The target is a DUF4313 domain-containing protein from Candidatus Borkfalkia, and the sequence here may be a single domain of it.

Target sequence: MISVRFFLKEGYPVSCELKDGENVFFGGVTAQGEFFCEKGVPYPEMMLRALVNKCMDGRIPVLFARDEWGVDLARFGFEREGGKYACPRERLRLPHDCEKAP

The site consists mainly of strands and loops, with a little helix, and mixes charged and hydrophobic side chains. The binder is a 123-residue nanobody, numbered sequentially along its chain rather than by an antibody scheme.

Starting design: QVQLVETGGGLVQAGGSLRLSCAASGSTSDIFTMGWFRQAPGKEREFVATILWRKGSTYYADSVKGRFTISRDNGKNMVYLQMHSLKPEDTAIYYCAARIFLPDGSPESGLYWGQGTQVTVSS

Computed backbone of the complex, before any changes:
């Protein structure tokens, strides 16, 4: 059973937990806009989508992410420089994952 | 490690201008962004502006757009905040911030802060 839930954590305006069976993984966004996930998250795009969704309606003006998520961050509105990504909040988007639309 | 030193703060009348400077030293080769935050008494620290170090792309808080300009000089490891049309609500301690690339992620992601410089805008 794979699930994501949000919770309150000091230092993280947005934080969530991905549960995969008995294993639990943390992800969040710091007050300074840095996306973070624990090493080895099994479904990183699921966590990323949850965090991006929260930030789209949040107050953090510029978001940053490392090249550690294993997904194409440009699809979420980020621009790449020097192994990291930046995105002003107004450019954040959730890409359509139409697995079988056609 | 990166050390940051802000200069250029002071007292200025409303409508006036001020230019802040921030010098970066230490392990500066991996700087990803430089930027400015500010904190007024009794308020949370808030974002002001950031610049991508290599591309030069700039991002601003809505409250300062059109009035503040961030710029950098890579050769001198300097970032600047040119402030125009200052208002009393711009009164705060202004902090320079640097983000560096870290190979292994942490919650802090290699974020470094200066000690701050006071800007006071009188009416």
């Amino acid at each position: 059973m794979i699930s994501v839930r949000f919770f309150l954590k000091e230092g993280y305006p947005v934080s969530c937990e991905l549960k995969d069976g008995e294993n639990v993984f943390f992800g969040g966004v710091t007050a300074q806009g840095e996306f973070f996930c624990e090493k080895g998250v099994p479904y990183p795009e699921m966590m990323l989508r949850a965090l991006v969704n929260k930030c789209m309606d949040g107050r953090i003006p510029v978001l940053f992410a490392r090249d550690e998520w294993g997904v194409d961050l440009a699809r979420f509105g980020f621009e790449r420089e020097g192994g990291k990504y930046a995105c002003p909040r107004e450019r954040l988007r959730l890409p359509h994952d139409c697995e079988k639309a056609p | 490690q990166v050390q940051l030193v802000e200069t250029g703060g002071g007292l200025v009348q409303a409508g006036g201008s001020l230019r802040l400077s921030c010098a970066a030293s230490g392990s500066t080769s991996d700087i990803f962004t430089m930027g400015w935050f500010r904190q007024a008494p009794g308020k949370e620290r808030e974002f002001v502006a950031t610049i991508l170090w290599r591309k030069g792309s700039t991002y601003y808080a809505d409250s300062v757009k059109g009035r503040f300009t961030i710029s950098r000089d890579n050769g001198k490891n300097m970032v600047y905040l040119q402030m125009h049309s200052l208002k009393p609500e711009d009164t705060a301690i202004y902090y320079c911030a640097a983000r560096i690339f870290l190979p292994d992620g942490s919650p802090e992601s290699g974020l470094y802060w200066g000690q701050g410089t006071q800007v006071t805008v009188s009416s």

Every structure and outcome below is computed, and none is measured. Each trial changes the running best and is compared with it.

## Trial 1: position 105

Changing G to R at position 105, in CDR3, raises predicted affinity sharply and gives the new running best. The starting design has no reliable pose. Now R105 forms salt bridges with target E34 and E68, packs against target F36 and the like-charged R66, and hydrogen-bonds through its backbone to target Y12. A long side chain probably offers a foothold that glycine cannot.

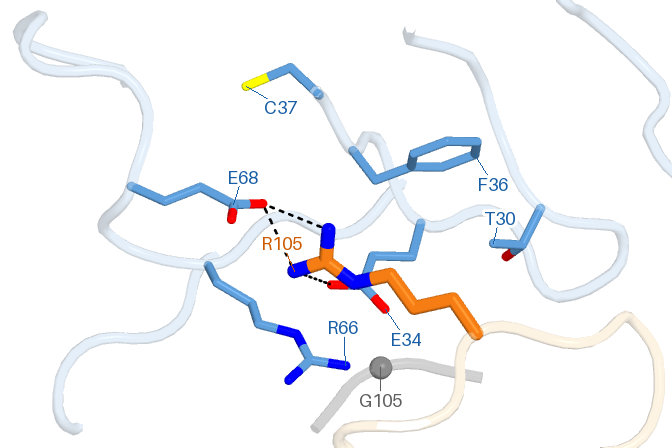
G to R at position 105 near target E34, F36, R66 and E68, with the old binder laid onto the new pose (old residue gray, new orange, target blue). In every panel, a dashed line is a polar contact in that particular model; the discussion ignores those that don't recur across predictions.

## Trial 2: position 55

With K to T at position 55, in CDR2, predicted affinity falls steeply. K55 lies against target E79 and E81, forms a salt bridge with E79 and hydrogen-bonds to the target's R80 backbone. Threonine hydrogen-bonds only to E81, and seems to lack the reach and charge for this acidic patch.

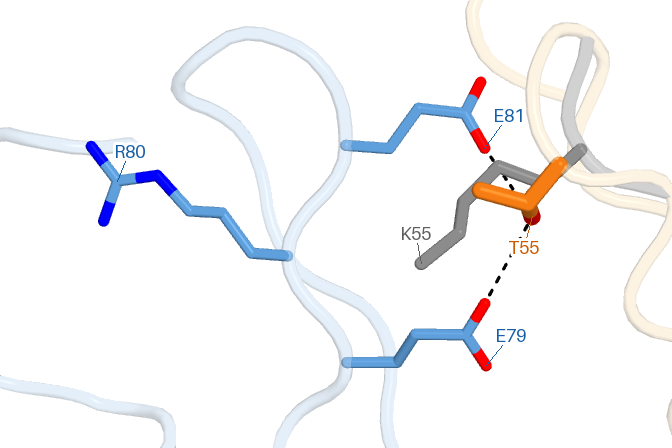
K to T at position 55, with target E79, R80 and E81.

## Trial 3: position 55

K to Q at position 55 is far inferior by the score. Glutamine keeps the hydrogen bonds to target R80 and E81 but loses both the packing and the salt bridge with E79. Binder F32 and Y59 also shed some packing. Hydrogen bonds alone apparently cannot replace lysine's fit.

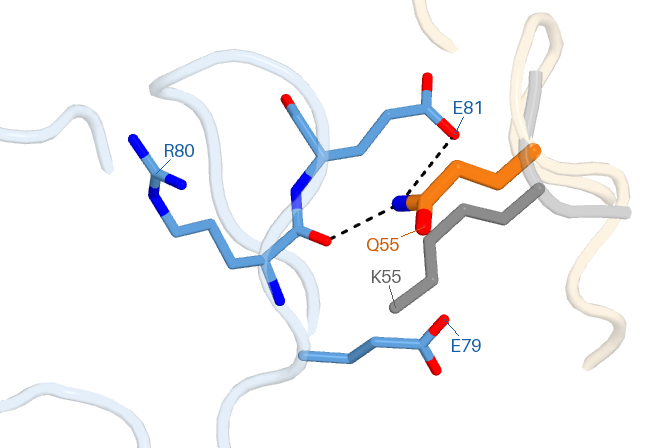
K to Q at position 55, with target E79, R80 and E81.

## Trial 4: positions 55 and 110

K to R at position 55, with G to K at position 110 in CDR3, lowers predicted affinity greatly. R55 keeps the salt bridge to target E79 but no longer packs against it. Position 110 has no steady contact before or after, though other CDR3 contacts shift. Either change could be responsible.

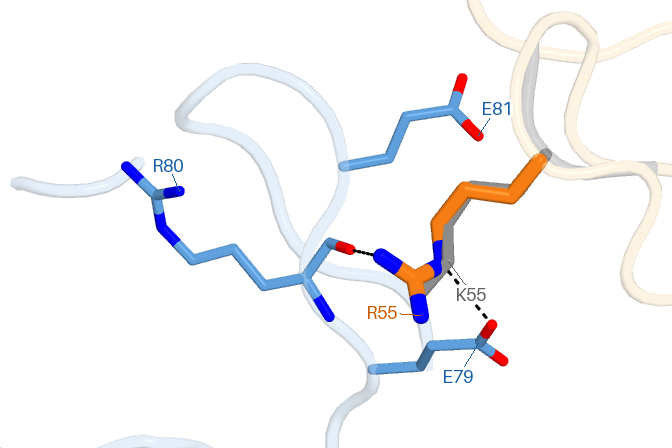
K to R at position 55, with target E79, R80 and E81.

## Trial 5: positions 107 and 108

P to K at position 107 and E to H at position 108, both in CDR3, raise predicted affinity and are carried forward. P107 contacts target G11, Y12 and Q32, whereas K107 makes a backbone hydrogen bond to target R66. E108 only grazes target Q32, but H108 packs against target T30 and F36. Binder S109 gains hydrogen bonds to target E34. The loop may sit better without a rigid proline and an acid near E34, though the credit cannot be divided.

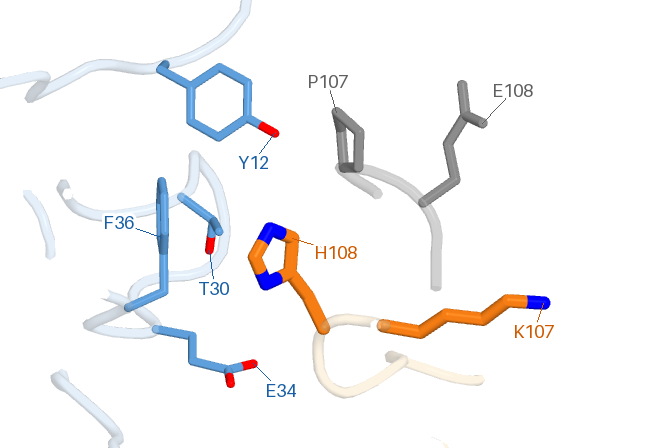
P to K at position 107 and E to H at position 108 near target Y12, T30, E34 and F36, with the old binder laid onto the new pose.

## Trial 6: positions 53 and 110

The design with W to R at position 53, in CDR2, and G to V at position 110 is superior by the score and becomes the running best. Both residues at 53 merely brush target E81, and neither at 110 touches the target steadily. The contacts do not explain the gain.

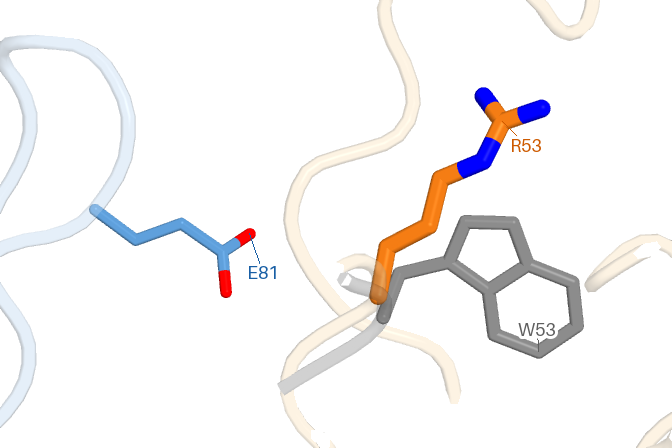
W to R at position 53, with target E81.

## Trial 7: positions 32 and 109

After F to T at position 32, in CDR1, and S to G at position 109, in CDR3, predicted affinity falls sharply. No dependable pose remains. F32 packs against target F64, E81, K84, Y85 and A86, while S109 hydrogen-bonds to target E34. Losing the ring, the hydroxyl or both could account for this.

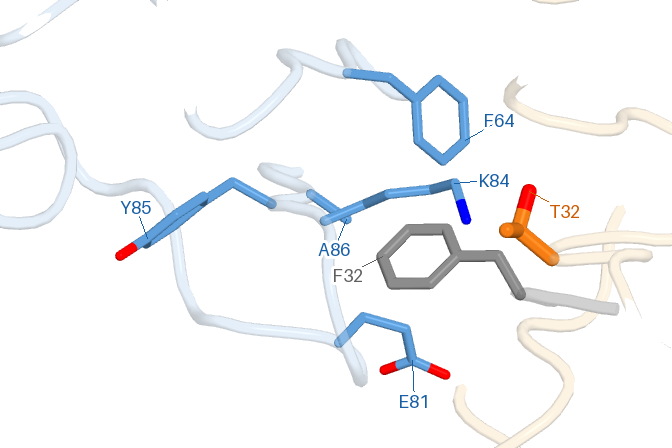
F to T at position 32, with target F64, E81, K84, Y85 and A86.

## Trial 8: positions 99 and 107

Pairing R to K at position 99, in CDR3, with K to Y at position 107 is far inferior by the score. Like arginine, K99 hydrogen-bonds to the target's Q32 backbone and packs against target F64. Y107 trades the backbone bond to target R66 for packing on target F36. Position 107 is the likelier cause, since its contacts are the ones that differ.

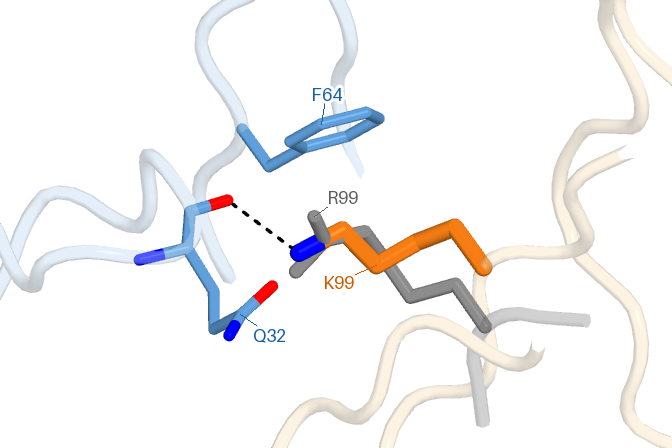
R to K at position 99, with target Q32 and F64.

## Trial 9: position 57

Predicted affinity falls with S to N at position 57, in CDR2. Serine hydrogen-bonds to target E79, while asparagine only rests against it. Binder Y59 also loses its bond to E79 and its packing on target V62. The larger amide probably disturbs a close polar fit.

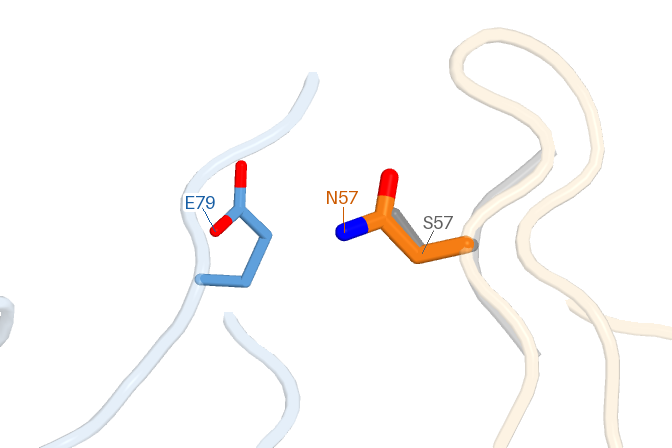
S to N at position 57, with target E79.

## Trial 10: positions 102 and 105

L to P at position 102 and R to Y at position 105, both in CDR3, leave predicted affinity about level, so the running best stays. P102 retains leucine's backbone hydrogen bond to target R66. By this stage R105 packs against R66 and bonds to the target's D67 backbone, without its earlier salt bridges. Tyrosine keeps only the packing, but also removes a positive charge beside R66, which may compensate.

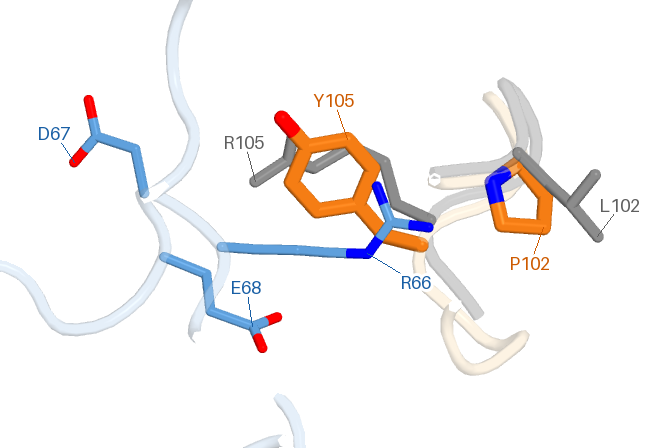
R to Y at position 105 and L to P at position 102, with target R66, D67 and E68.

## Trial 11: position 109

S to N at position 109 makes little difference by the score and is not kept. Asparagine preserves serine's backbone and side-chain hydrogen bonds to target E34, and binder H108 adds packing there. Either small polar residue appears to serve.

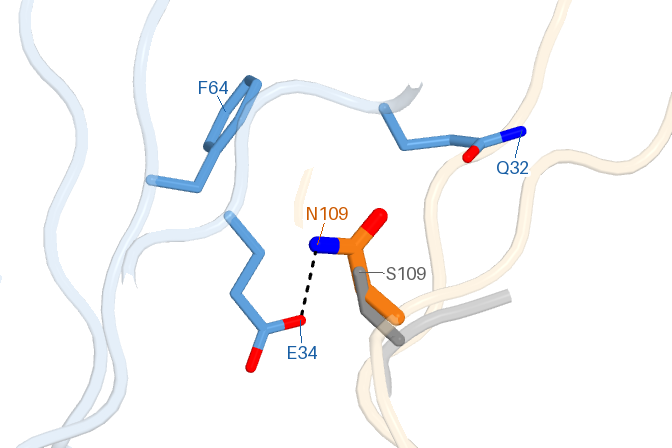
S to N at position 109, with target Q32, E34 and F64.

## Trial 12: positions 105 and 111

R to W at position 105 and L to Q at position 111, in CDR3, bring a large fall in predicted affinity. W105 makes only glancing contact with target R66 and E68, giving up arginine's packing and hydrogen bond. Q111 loses leucine's packing against target Q32. Both losses may contribute.

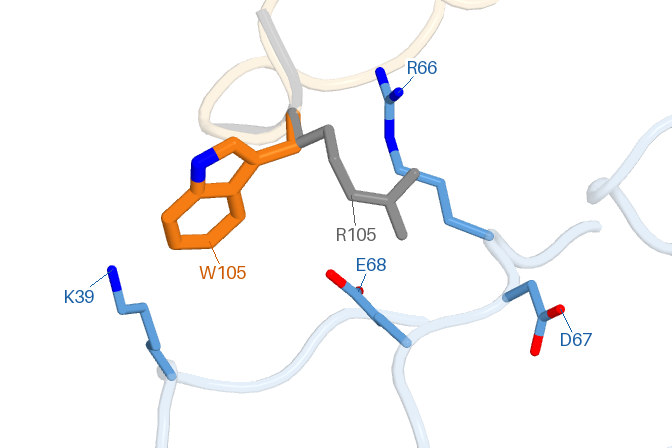
R to W at position 105, with target K39, R66, D67 and E68.

## Trial 13: positions 99 and 101

With R to P at position 99 and F to G at position 101, in CDR3, the design is far inferior by the score. Its pose becomes uncertain. F101 packs against target E34, A65, R66 and K84, a space glycine cannot fill. Proline lacks R99's reach toward target Q32 and F64 and may also distort the loop.

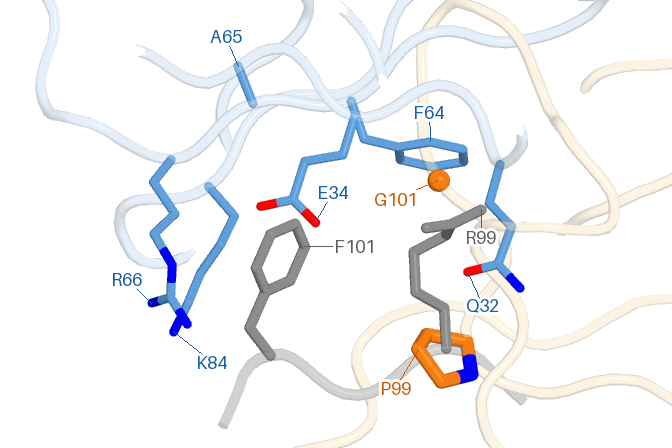
F to G at position 101 and R to P at position 99 near target Q32, E34, F64 and R66, with the variant laid onto the earlier pose.

## Trial 14: position 32

F to Y at position 32 lowers predicted affinity. Tyrosine still packs against target F64, E81 and K84 but loses Y85 and A86, and binder F101 comes away from target A65. The site seems to have little room for an added hydroxyl.

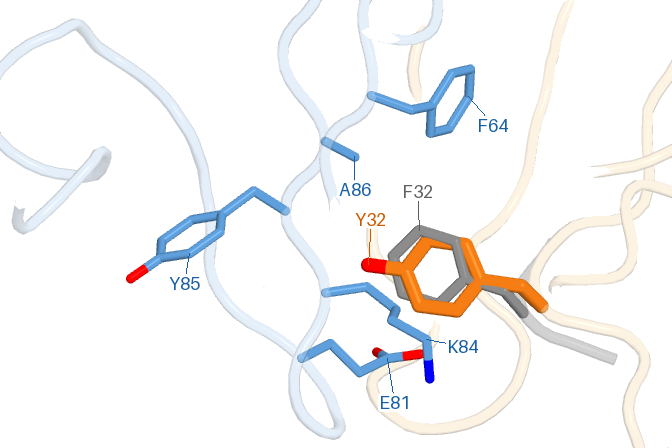
F to Y at position 32, with target F64, E81, K84, Y85 and A86.

## Trial 15: position 105

R to K at position 105 is about equal by the score, and arginine stays. Lysine keeps the packing against target R66 but not the bond to target D67. As with tyrosine, the packing appears to be enough.

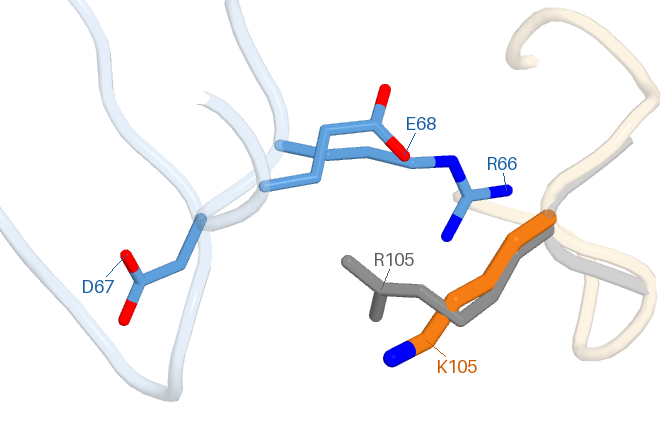
R to K at position 105, with target R66, D67 and E68.

## Trial 16: positions 57 and 101

Predicted affinity drops steeply with S to E at position 57 and F to V at position 101. The binder has no convincing pose. Glutamate would put a negative charge where serine bonds to target E79, and valine is probably too small to replace the ring's packing. Their effects cannot be separated.

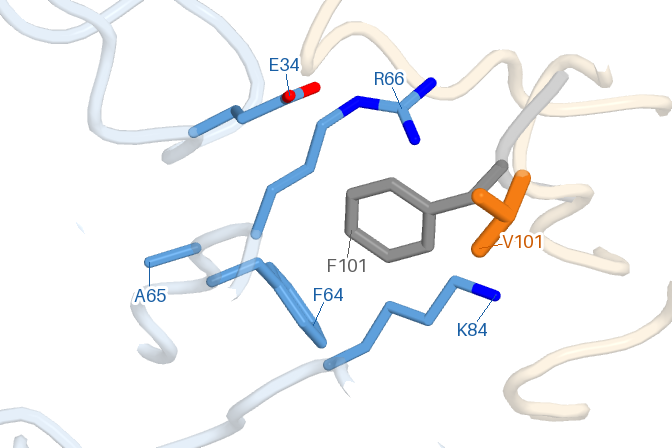
F to V at position 101 near target E34, A65, R66 and K84, with the variant laid onto the earlier pose.

## Trial 17: position 99

On its own, R to K at position 99 leaves predicted affinity essentially unchanged and is not adopted. Contacts with target Q32 and F64 persist, while binder R105 shifts toward target F36, C37 and K39. This points to Y107 as the problem in trial 8. However, K107's bond to target R66 disappears here too, so losing that bond does not explain the earlier fall.

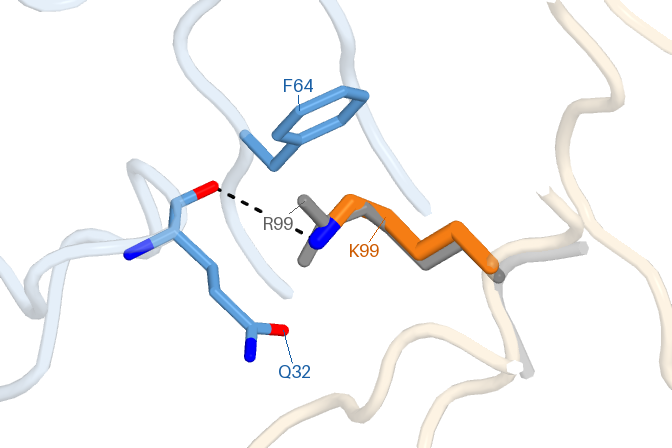
R to K at position 99, with target Q32 and F64.

## Trial 18: positions 99 and 101

R to W at position 99 plus F to D at position 101 is far inferior by the score. No trustworthy pose emerges. Aspartate would replace a packed ring with an acid near target E34, and tryptophan may be too bulky between target Q32 and F64. Either could disrupt the interface.

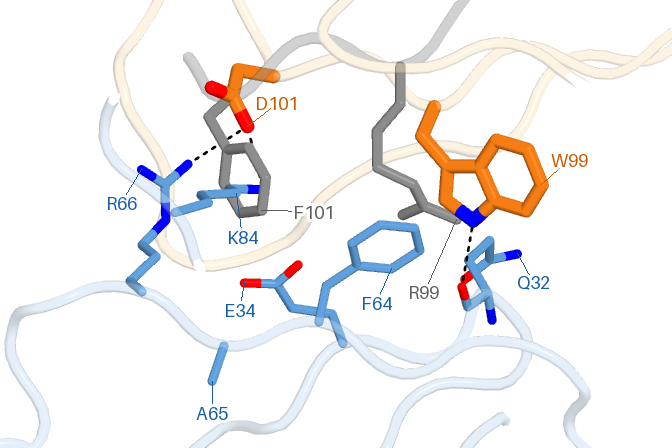
F to D at position 101 and R to W at position 99, with target Q32, E34, F64 and R66.

## Trial 19: position 53

Reversing an earlier change, R to W at position 53 holds predicted affinity roughly steady, and arginine is retained. Both residues only skim target E81. The gain in trial 6 therefore probably comes from V110, perhaps because valine restricts a loop that glycine leaves flexible.

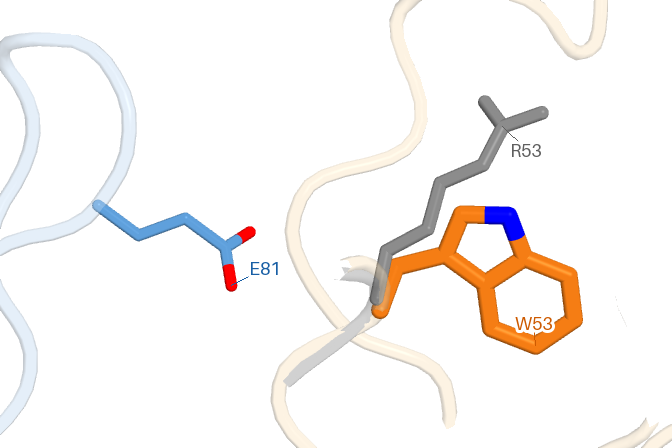
R to W at position 53, with target E81.

## What this target wants

The overall best is the design from trial 6, carrying R53, R105, K107, H108 and V110. It is far superior to the start by the score, and its predicted interface is confident.

Final design: QVQLVETGGGLVQAGGSLRLSCAASGSTSDIFTMGWFRQAPGKEREFVATILRRKGSTYYADSVKGRFTISRDNGKNMVYLQMHSLKPEDTAIYYCAARIFLPDRSKHSVLYWGQGTQVTVSS

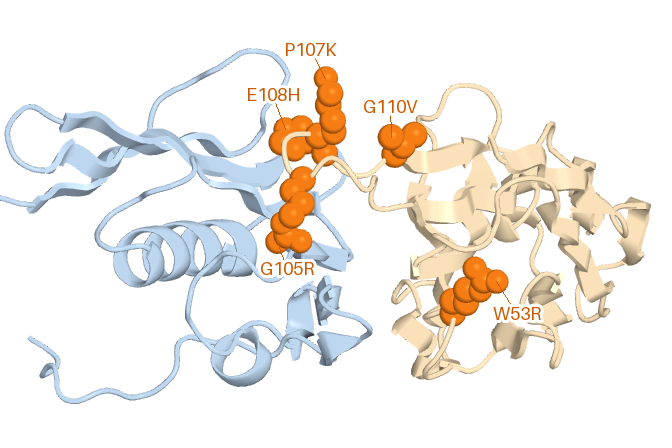
The final complex, with the target pale blue, the binder pale orange and side chains that differ from the start as orange spheres.

The predictions favor phenylalanine at binder positions 32 and 101, packed against the target's F64–R66 and K84–A86 stretches. Even tyrosine is inferior at 32, and every variant that removes either ring loses its pose, though always alongside another change. At the target's acidic E79 and E81, the predictions favor lysine at 55 and serine at 57, supported by binder Y59. Binder framework residues F47 and K65 also touch the target, but are untested.

In CDR3, the favored pattern is a long basic residue at 99, arginine or lysine at 105, the K107 and H108 pair, serine or asparagine at 109 facing target E34, and valine at 110. Position 53 accepts arginine or tryptophan.

The predictions argue against glycine at 105, threonine or glutamine at 55, asparagine at 57 and probably tyrosine at 107. Acids at 57 or 101 and the loss of leucine at 111 also look risky, although that evidence comes only from paired changes.